Target, nucleoside-triphosphatase from Eubacteriales: MKNKIFITAKPGSGKTTAIKEIVSQIGIEKCKGFYTEEIRKNQKRAGFKIKTLDGREGILASTDSKSGLRHGKYGLDIETFEELCLSSIESGIDDDKVIVIDEVGPMEMHSEKFKTLLKIIIKRPSIVIGSICYRNFPWIDEFKRSKEIEVIELNLENRNDIPSIVLTKLGIK
Starting nanobody, the first template, numbered sequentially along the chain: QVQLQESGGGLVQPGGSLRLSCAASGSVTSNHTFGWYRQPPGKQREWVATISARGFALYADSVKGRFAISRDNAKNTVYLQMNDLKPEDTAVYYCNASRNMRNSWGQGTQVTVSS

The predicted pose of the binder on its target:
Amino acid sequence: MKNKIFITAKPGSGKTTAIKEIVSQIGIEKCKGFYTEEIRKNQKRAGFKIKTLDGREGILASTDSKSGLRHGKYGLDIETFEELCLSSIESGIDDDKVIVIDEVGPMEMHSEKFKTLLKIIIKRPSIVIGSICYRNFPWIDEFKRSKEIEVIELNLENRNDIPSIVLTKLGIK
Amino acid sequence: QVQLQESGGGLVQPGGSLRLSCAASGSVTSNHTFGWYRQPPGKQREWVATISARGFALYADSVKGRFAISRDNAKNTVYLQMNDLKPEDTAVYYCNASRNMRNSWGQGTQVTVSS
């Protein structure tokens, strides 16, 4: 039985909402990890922030950033991402905690540390739930083929069922 | 504020070994994450290895299987054991300590791998 489950979906289909529903049903105190959330200015997307389940935040990407490391129009703060990611999940790796990773996506692929952490985490006993980008990206495509993980597509037809499907596959409900 | 001092660099032949040390002082605690970075000649600083507060170790692909990071919290010291050294490993090696998104860096120690 696979206990590393990643949700993929076209943008705007509700991946993060589904993950938050799953975490709510498990109980937030039993989970470690992070979400990625949009930053908007004047009704336009202006960046992305990381929010850890233990209540910390940081900027991952911003149109206002002066960083030389870019992803499209966004300047990236990979160091902040790496610290929040590692510190939010390390205590759960050898514990009875569910690890939440939202998202394995192109911006995060600028981090060799994150790639290394992903390869290690999927070999550990802990349950992992997360999201993974829909579009093709070479490293992510190889990661999706890992024997340890299952990728489930969320779409408009099934999105309300995804939390229940995931919990059943994890043996939680 | 954390102060970091690297030592153990030097000249070594290909296939040789070195052990770098990073002595931490000041407001350092067991809750700090430590890392080793390197700057090869004419290149940008690149990540080498990280050891978390709980001792979880991560390695760059270029050094995995050859390098080992460890920490001794009683001595506030972090080590990088470097084995099977290659000319490509020639760089200034920097120690890093981080907590609560605050980073401290050492001055660096030179490692030169040359025949």

Every structure and every effect on binding described here is computed, taken from how a structure prediction model scores the interface; none of it is measured.

For binding to the target, is the R54K/S98R/N100D variant an upgrade or a downgrade?

Prediction: A downgrade, and a large one; the template stays. In the template, R54 in CDR2 lies against the target's E90 and S91. In CDR3, S98 makes slight contact with the target's E83, and the backbone of N100 hydrogen-bonds to E83. The model settles on no reliable pose for the variant, so its new contacts cannot be read. R54K even keeps the positive charge, and with three edits made together none can be singled out.

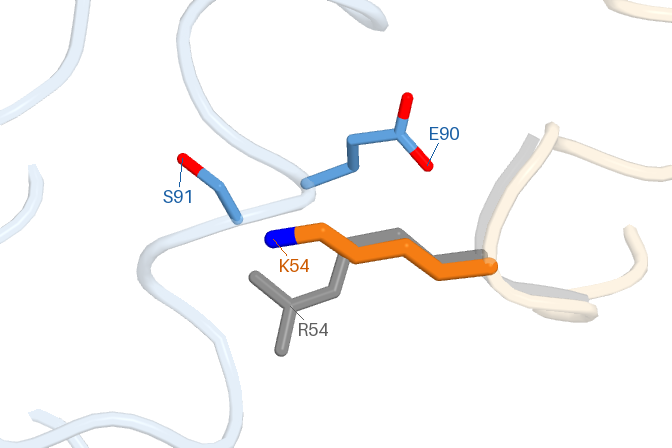
R54K laid onto the earlier design's pose, with the old side chain gray, the new one orange and the target's E90 and S91 blue. Each close-up shows one of several predicted models, with close polar atoms joined by dashes; the text follows the consensus of the predictions, so the two can differ.

Could you possibly give me your verdict on S52N/S98Y: a help, a hindrance, or neither for binding the target?

Prediction: A hindrance, again a large one, so the template is unchanged. S52 in CDR2 hydrogen-bonds to the target's E90 and rests against it, while S98 in CDR3 only grazes E83. Once more the variant has no trustworthy pose. Both edits enlarge a small side chain, so crowding is a possible reason, though the pair cannot be separated.

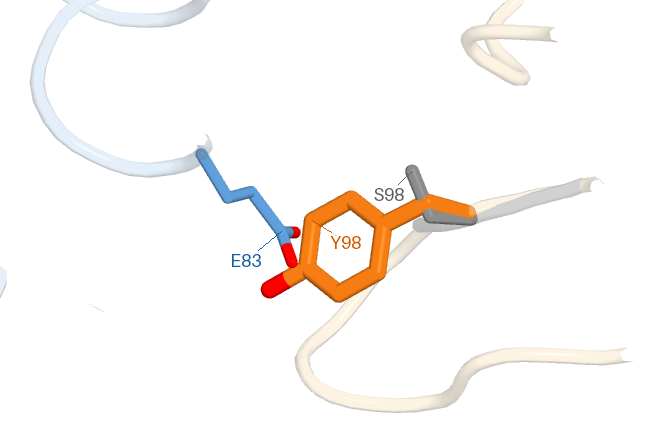
S98Y laid onto the earlier design's pose, with the target's E83.

Any binding penalty from L58S?

Prediction: Yes, a severe penalty; the template stands. L58, at the end of CDR2, nestles against the target's L86, T116 and L117. With serine there, the model no longer finds a dependable pose. This edit is alone, so the loss is its own. Probably a small polar side chain cannot replace leucine's greasy contact with L86 and L117.

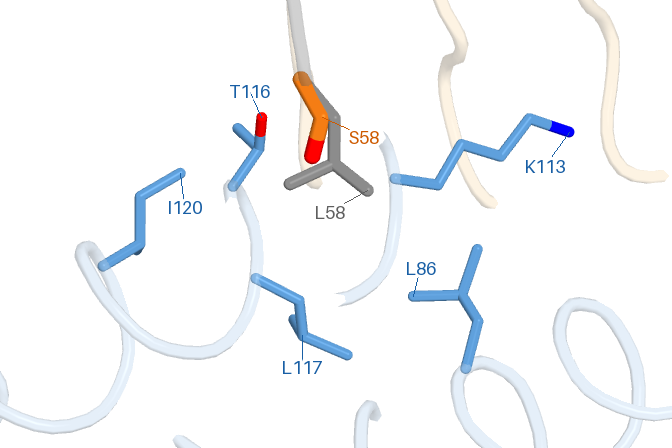
L58S laid onto the earlier design's pose, with the target's L86, K113, T116, L117 and I120.

Summarise the binding consequence of the F56L variant for the target.

Prediction: Enhanced binding, by a plain margin; this variant becomes the template. F56 in CDR2 presses on the target's I93, L117 and I120. L56 touches more residues but each more lightly: L86, E90, I93, L117, I120 and R124. Those contacts do not clearly explain the gain. Leucine does keep the position hydrophobic with less bulk, which may suit this mixed patch.

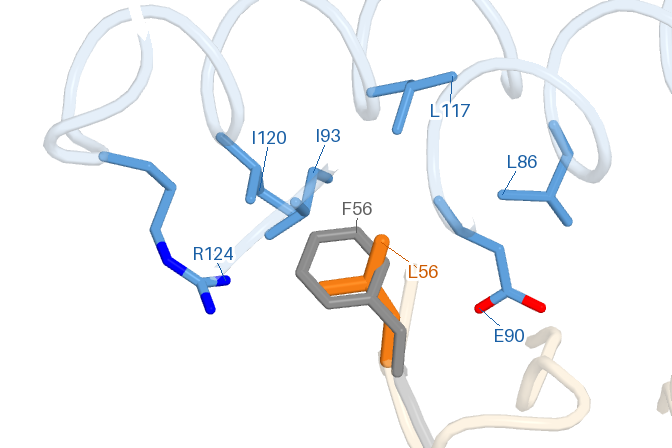
F56L, with the target's L86, E90, I93, L117, I120 and R124.

For binding to the target, is the R54L/R99P variant an upgrade or a downgrade?

Prediction: A downgrade, of plain size; the template is kept. In the template, R54 uses its side chain to hydrogen-bond to the backbone of the target's E90 and S91. L54 still lies against both and keeps its own backbone hydrogen bond to E90, but an uncharged leucine cannot make those side-chain bonds. In CDR3, P99 sits more firmly on E83 than R99 did, and R102 gains a salt bridge with E79. Against that, N100 and M101 lose their backbone hydrogen bonds to E83, and M101 leaves T80. The two edits share the result.

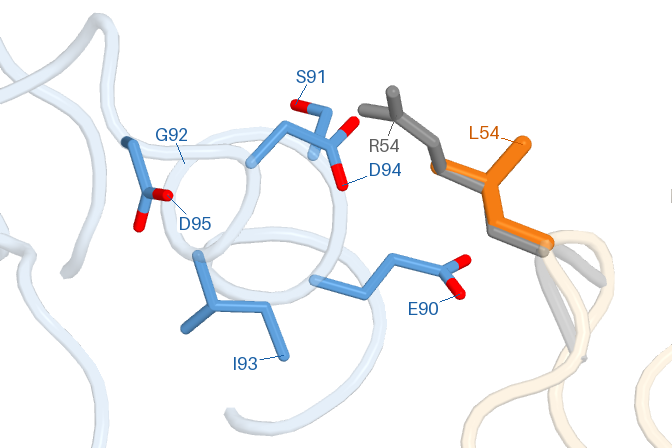
R54L, with the target's E90, S91, G92, I93, D94 and D95.

Could you possibly give me your verdict on L56G/S98N/M101L: a help, a hindrance, or neither for binding the target?

Prediction: A hindrance, and a large one; the template remains. L56 spreads light contact over the target's L86, E90 and their neighbours, S98 brushes E83, and M101 in CDR3 covers T80, E83 and L84 while its backbone hydrogen-bonds to E83. No firm pose emerges for the variant. Glycine removes the side chain at 56 altogether, which may cost hydrophobic contact, but the three edits cannot be told apart.

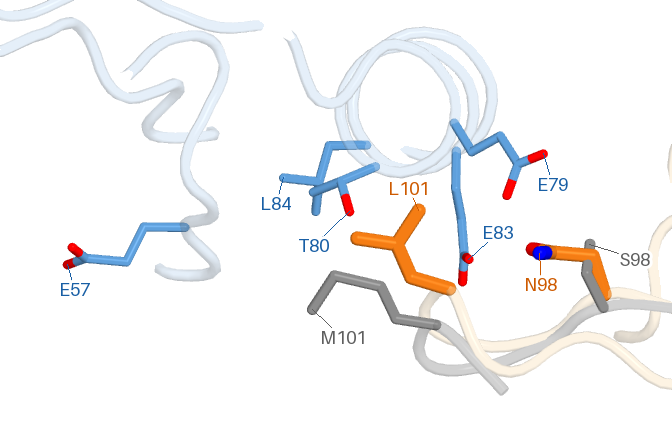
M101L and S98N laid onto the earlier design's pose, with the target's E57, E79, T80, E83 and L84.

Any binding penalty from R54F/L58F?

Prediction: Yes, a heavy penalty, and the template does not change. R54 bonds to and rests on the target's E90 and S91; L58 fills in against L86, T116 and L117. The variant's pose is too uncertain to read. Phenylalanine at 54 gives up a positive charge beside acidic E90, a likely handicap. At 58 it stays hydrophobic but is larger than leucine, and how much each edit contributes is unknown.

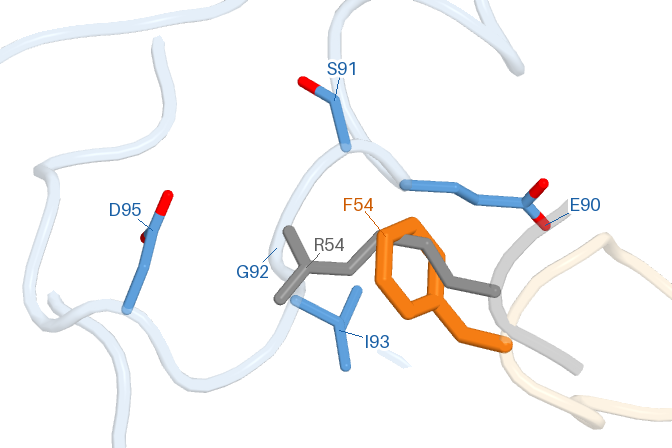
R54F, with the target's E90, S91, G92, I93 and D95.

Summarise the binding consequence of the A53K variant for the target.

Prediction: Reduced binding, by a large margin; the template holds. The backbone of A53, in CDR2, hydrogen-bonds to the target's E90. K53 loses that bond and keeps only faint contact with E90. Nearby, R54 swaps its bond to the backbone of S91 for a salt bridge with D94, and S52 comes away from L86. Lysine's charge should suit E90, so its bulk is the likelier problem.

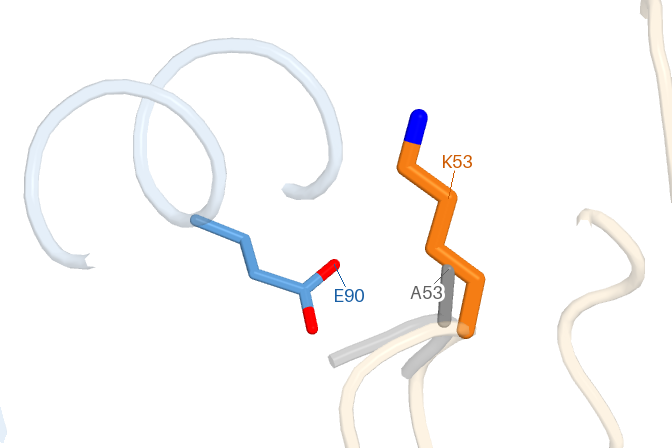
A53K, with the target's E90.

For binding to the target, is the S52K/R54H variant an upgrade or a downgrade?

Prediction: A downgrade, and a large one, leaving the template in place. S52 sits on the target's L86 and hydrogen-bonds to E90, next to R54 with its bonds to E90 and S91. Neither new side chain can be placed with confidence. Histidine carries positive charge less reliably than arginine, which may weaken its hold on this acidic stretch, but K52 changed at the same time.

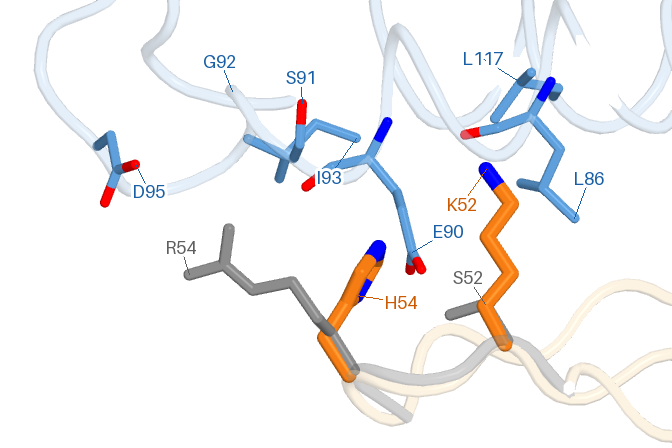
S52K and R54H laid onto the earlier design's pose, with the target's L86, E90, S91, G92, I93, D95 and L117.

Could you possibly give me your verdict on N103R: a help, a hindrance, or neither for binding the target?

Prediction: A hindrance, of plain size; the template stays. N103, near the end of CDR3, has no lasting contact with the target. R103 reaches E79 and forms a salt bridge with E83, as opposite charges should allow. R54 also gains a salt bridge with D94, while giving up its hydrogen bond to the backbone of S91. On contacts alone this looks favourable, so they do not explain the lower ranking.

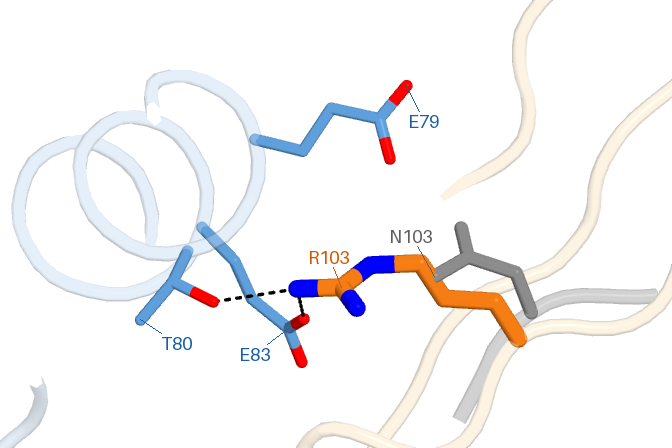
N103R, with the target's E79, T80 and E83.

Any binding penalty from S52G/N103R?

Prediction: None; it's a bonus, of plain size, and this variant is the new template. G52 drops the contact with the target's L86 and the hydrogen bond to E90, keeping only a light touch on E90. R103 now forms salt bridges with both E79 and E83, R54 forms one with D94, and the backbone of G55 hydrogen-bonds to E90. N103R alone falls short of the same template, so adding glycine makes the difference here, perhaps by relieving crowding. S52G by itself is untested.

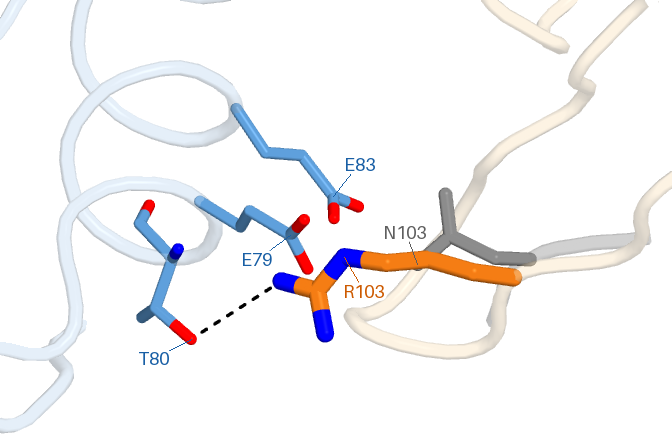
N103R in the variant that also carries S52G, with the target's E79, T80 and E83.

Summarise the binding consequence of the T33I/A53S/Y59I variant for the target.

Prediction: Enhanced binding, again by a plain margin; the template is now this variant. T33 in CDR1 hardly meets the target's L86, whereas I33 settles against L86 and E83, a natural match of hydrophobic side chains at L86. S53 keeps the backbone hydrogen bond to E90. At the end of CDR2, I59 loses the backbone hydrogen bond that Y59 made to T116 and only skims that residue. D61 gains a salt bridge with K119. Which edit matters most is not resolved.

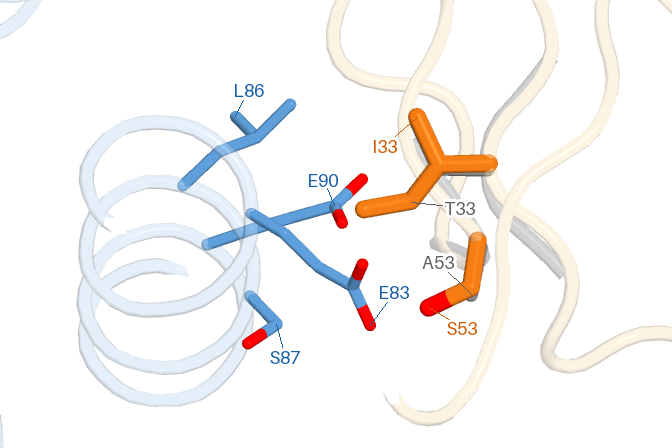
T33I and A53S, with the target's E83, L86, S87 and E90.

For binding to the target, is the S53I/L58D variant an upgrade or a downgrade?

Prediction: A downgrade, and a large one; the template is retained. The whole binder takes a different pose. I53 swaps its backbone hydrogen bond with the target's E90 for one with E83 and leans on K113. D58 leaves the hydrophobic contacts with L86 and L117 and ends up near the target's own D54, where like charges should repel. The two edits are not separated.

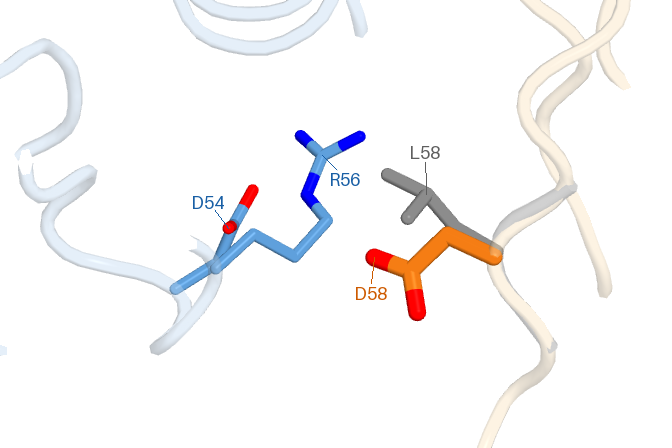
L58D, with the old binder laid onto the new pose and the target's D54 and R56.

Could you possibly give me your verdict on G52S/L56F/I59Y: a help, a hindrance, or neither for binding the target?

Prediction: A hindrance, and a large one, so the template carries on. All three edits restore starting residues. S52 regains its hydrogen bond to the target's E90, and S53 gains one too. F56 trades its contacts with E90, including a backbone hydrogen bond, for I93 and I120, while Y59 meets T116 as lightly as I59 did. Meanwhile I33 leaves E83, and R54 loses its salt bridges with D94 and D95. Losing those charge pairs is a plausible reason.

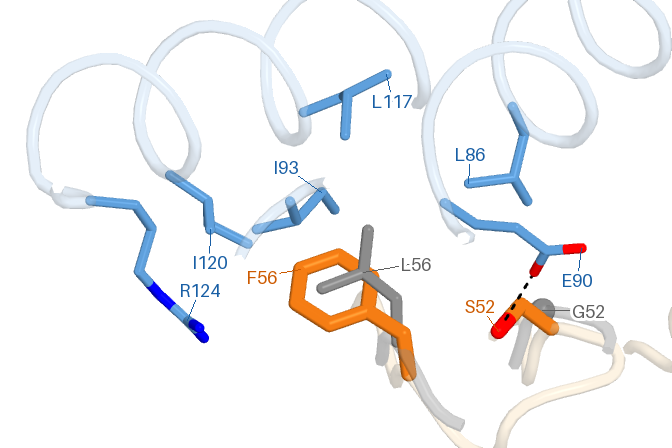
L56F and G52S, with the target's L86, E90, I93, L117, I120 and R124.

Any binding penalty from G52L/I59Y/N100G?

Prediction: Yes, a plain penalty; the template is unchanged. L52 gains solid contact with the target's L86 and E90, Y59 still only skims T116, and G100 keeps the backbone hydrogen bond to E83. But I33 comes off both E83 and L86, and D61 loses its salt bridge with K119. The larger side chain at 52 may compete with I33 for L86, though three edits are in play.

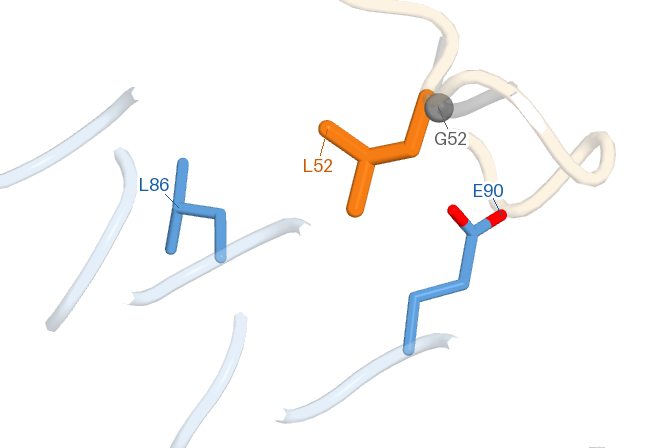
G52L, with the target's L86 and E90.

Summarise the binding consequence of the N100D variant for the target.

Prediction: Unaltered binding, or nearly so; the template is not replaced. N100 in CDR3 holds the target's E83 through a backbone hydrogen bond, and D100 does the same. Because that bond does not use the side chain, the swap probably matters little. The added negative charge near E83 brings no clear penalty.

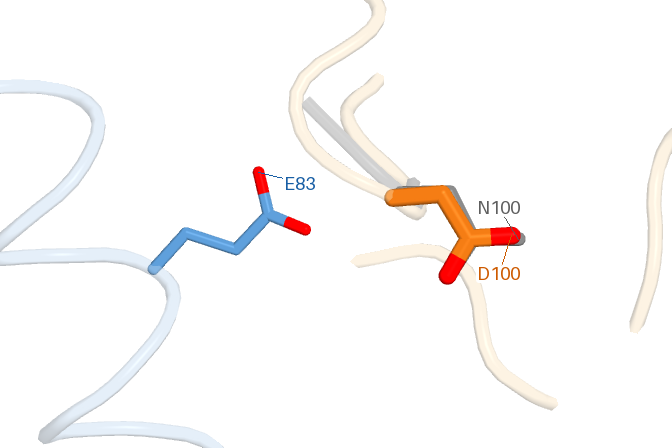
N100D, with the target's E83.

For binding to the target, is the G52Y/N100Q variant an upgrade or a downgrade?

Prediction: A downgrade, of plain size; the template stays. Y52 gains much: contact with the target's L86, S87 and E90, and a side-chain hydrogen bond to the backbone of E82. Q100 keeps the backbone hydrogen bond to E83. In exchange, I33 and L58 both come away from L86, and R54 loses its salt bridge with D94. Tyrosine's bulk may be displacing better-placed neighbours.

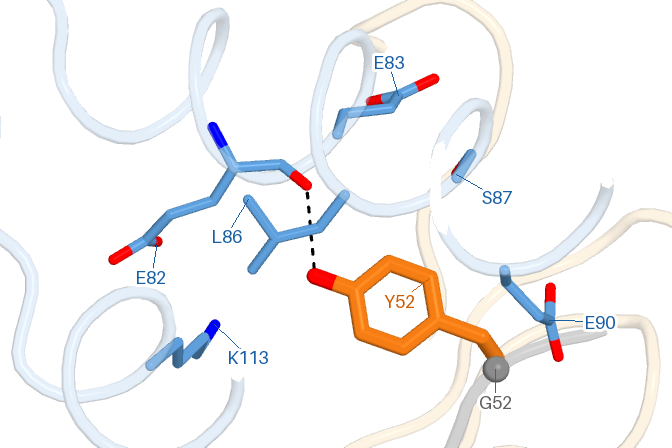
G52Y, with the target's E82, E83, L86, S87, E90 and K113.

The overall best is therefore the T33I/A53S/Y59I variant, which also carries F56L, S52G and N103R and is predicted to bind far better than the starting design: QVQLQESGGGLVQPGGSLRLSCAASGSVTSNHIFGWYRQPPGKQREWVATIGSRGLALIADSVKGRFAISRDNAKNTVYLQMNDLKPEDTAVYYCNASRNMRRSWGQGTQVTVSS

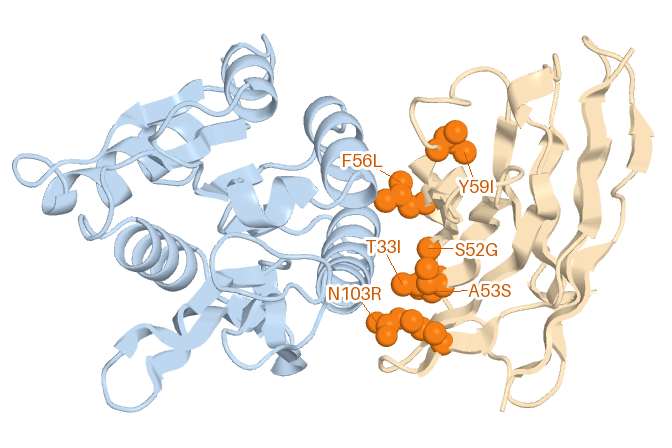
The whole final complex, with the target pale blue, the binder pale orange, and the side chains that differ from the start as orange spheres.

What does this target want from a binder? The predictions favor a hydrophobic core ringed by positive charge. The core is the target's L86 and L117. L58 serves it best: serine alone is ruinous there, and phenylalanine and aspartate both fail in company. I33 adds cover on L86. At 56, leucine beats phenylalanine in a direct comparison, while glycine appears only in a failed combination.

Around the core lie the target's acidic E79, E83, E90, D94 and D95. Arginine at 54 suits them; lysine, leucine, phenylalanine and histidine all lose there, though always alongside other edits. R103 pairs with E79 and E83, but is favored only together with G52.

Keep the middle of CDR2 small. At 52, glycine belongs to a winning pair, and every larger replacement tried sits in a losing variant, even when it adds contacts. At 53, alanine and serine both keep the backbone bond to E90, while lysine alone breaks it at great cost. In CDR3, the backbone at N100 grips E83, and aspartate is tolerated there. M101 covers T80 and L84, and its one replacement, leucine, is tested only in a failed trio.

Avoid, then, polar or acidic side chains at 58, bulk at 52 and 53, and the loss of arginine at 54. And do not judge an edit by its new contacts alone: several variants here gain contacts and are still predicted to bind less well.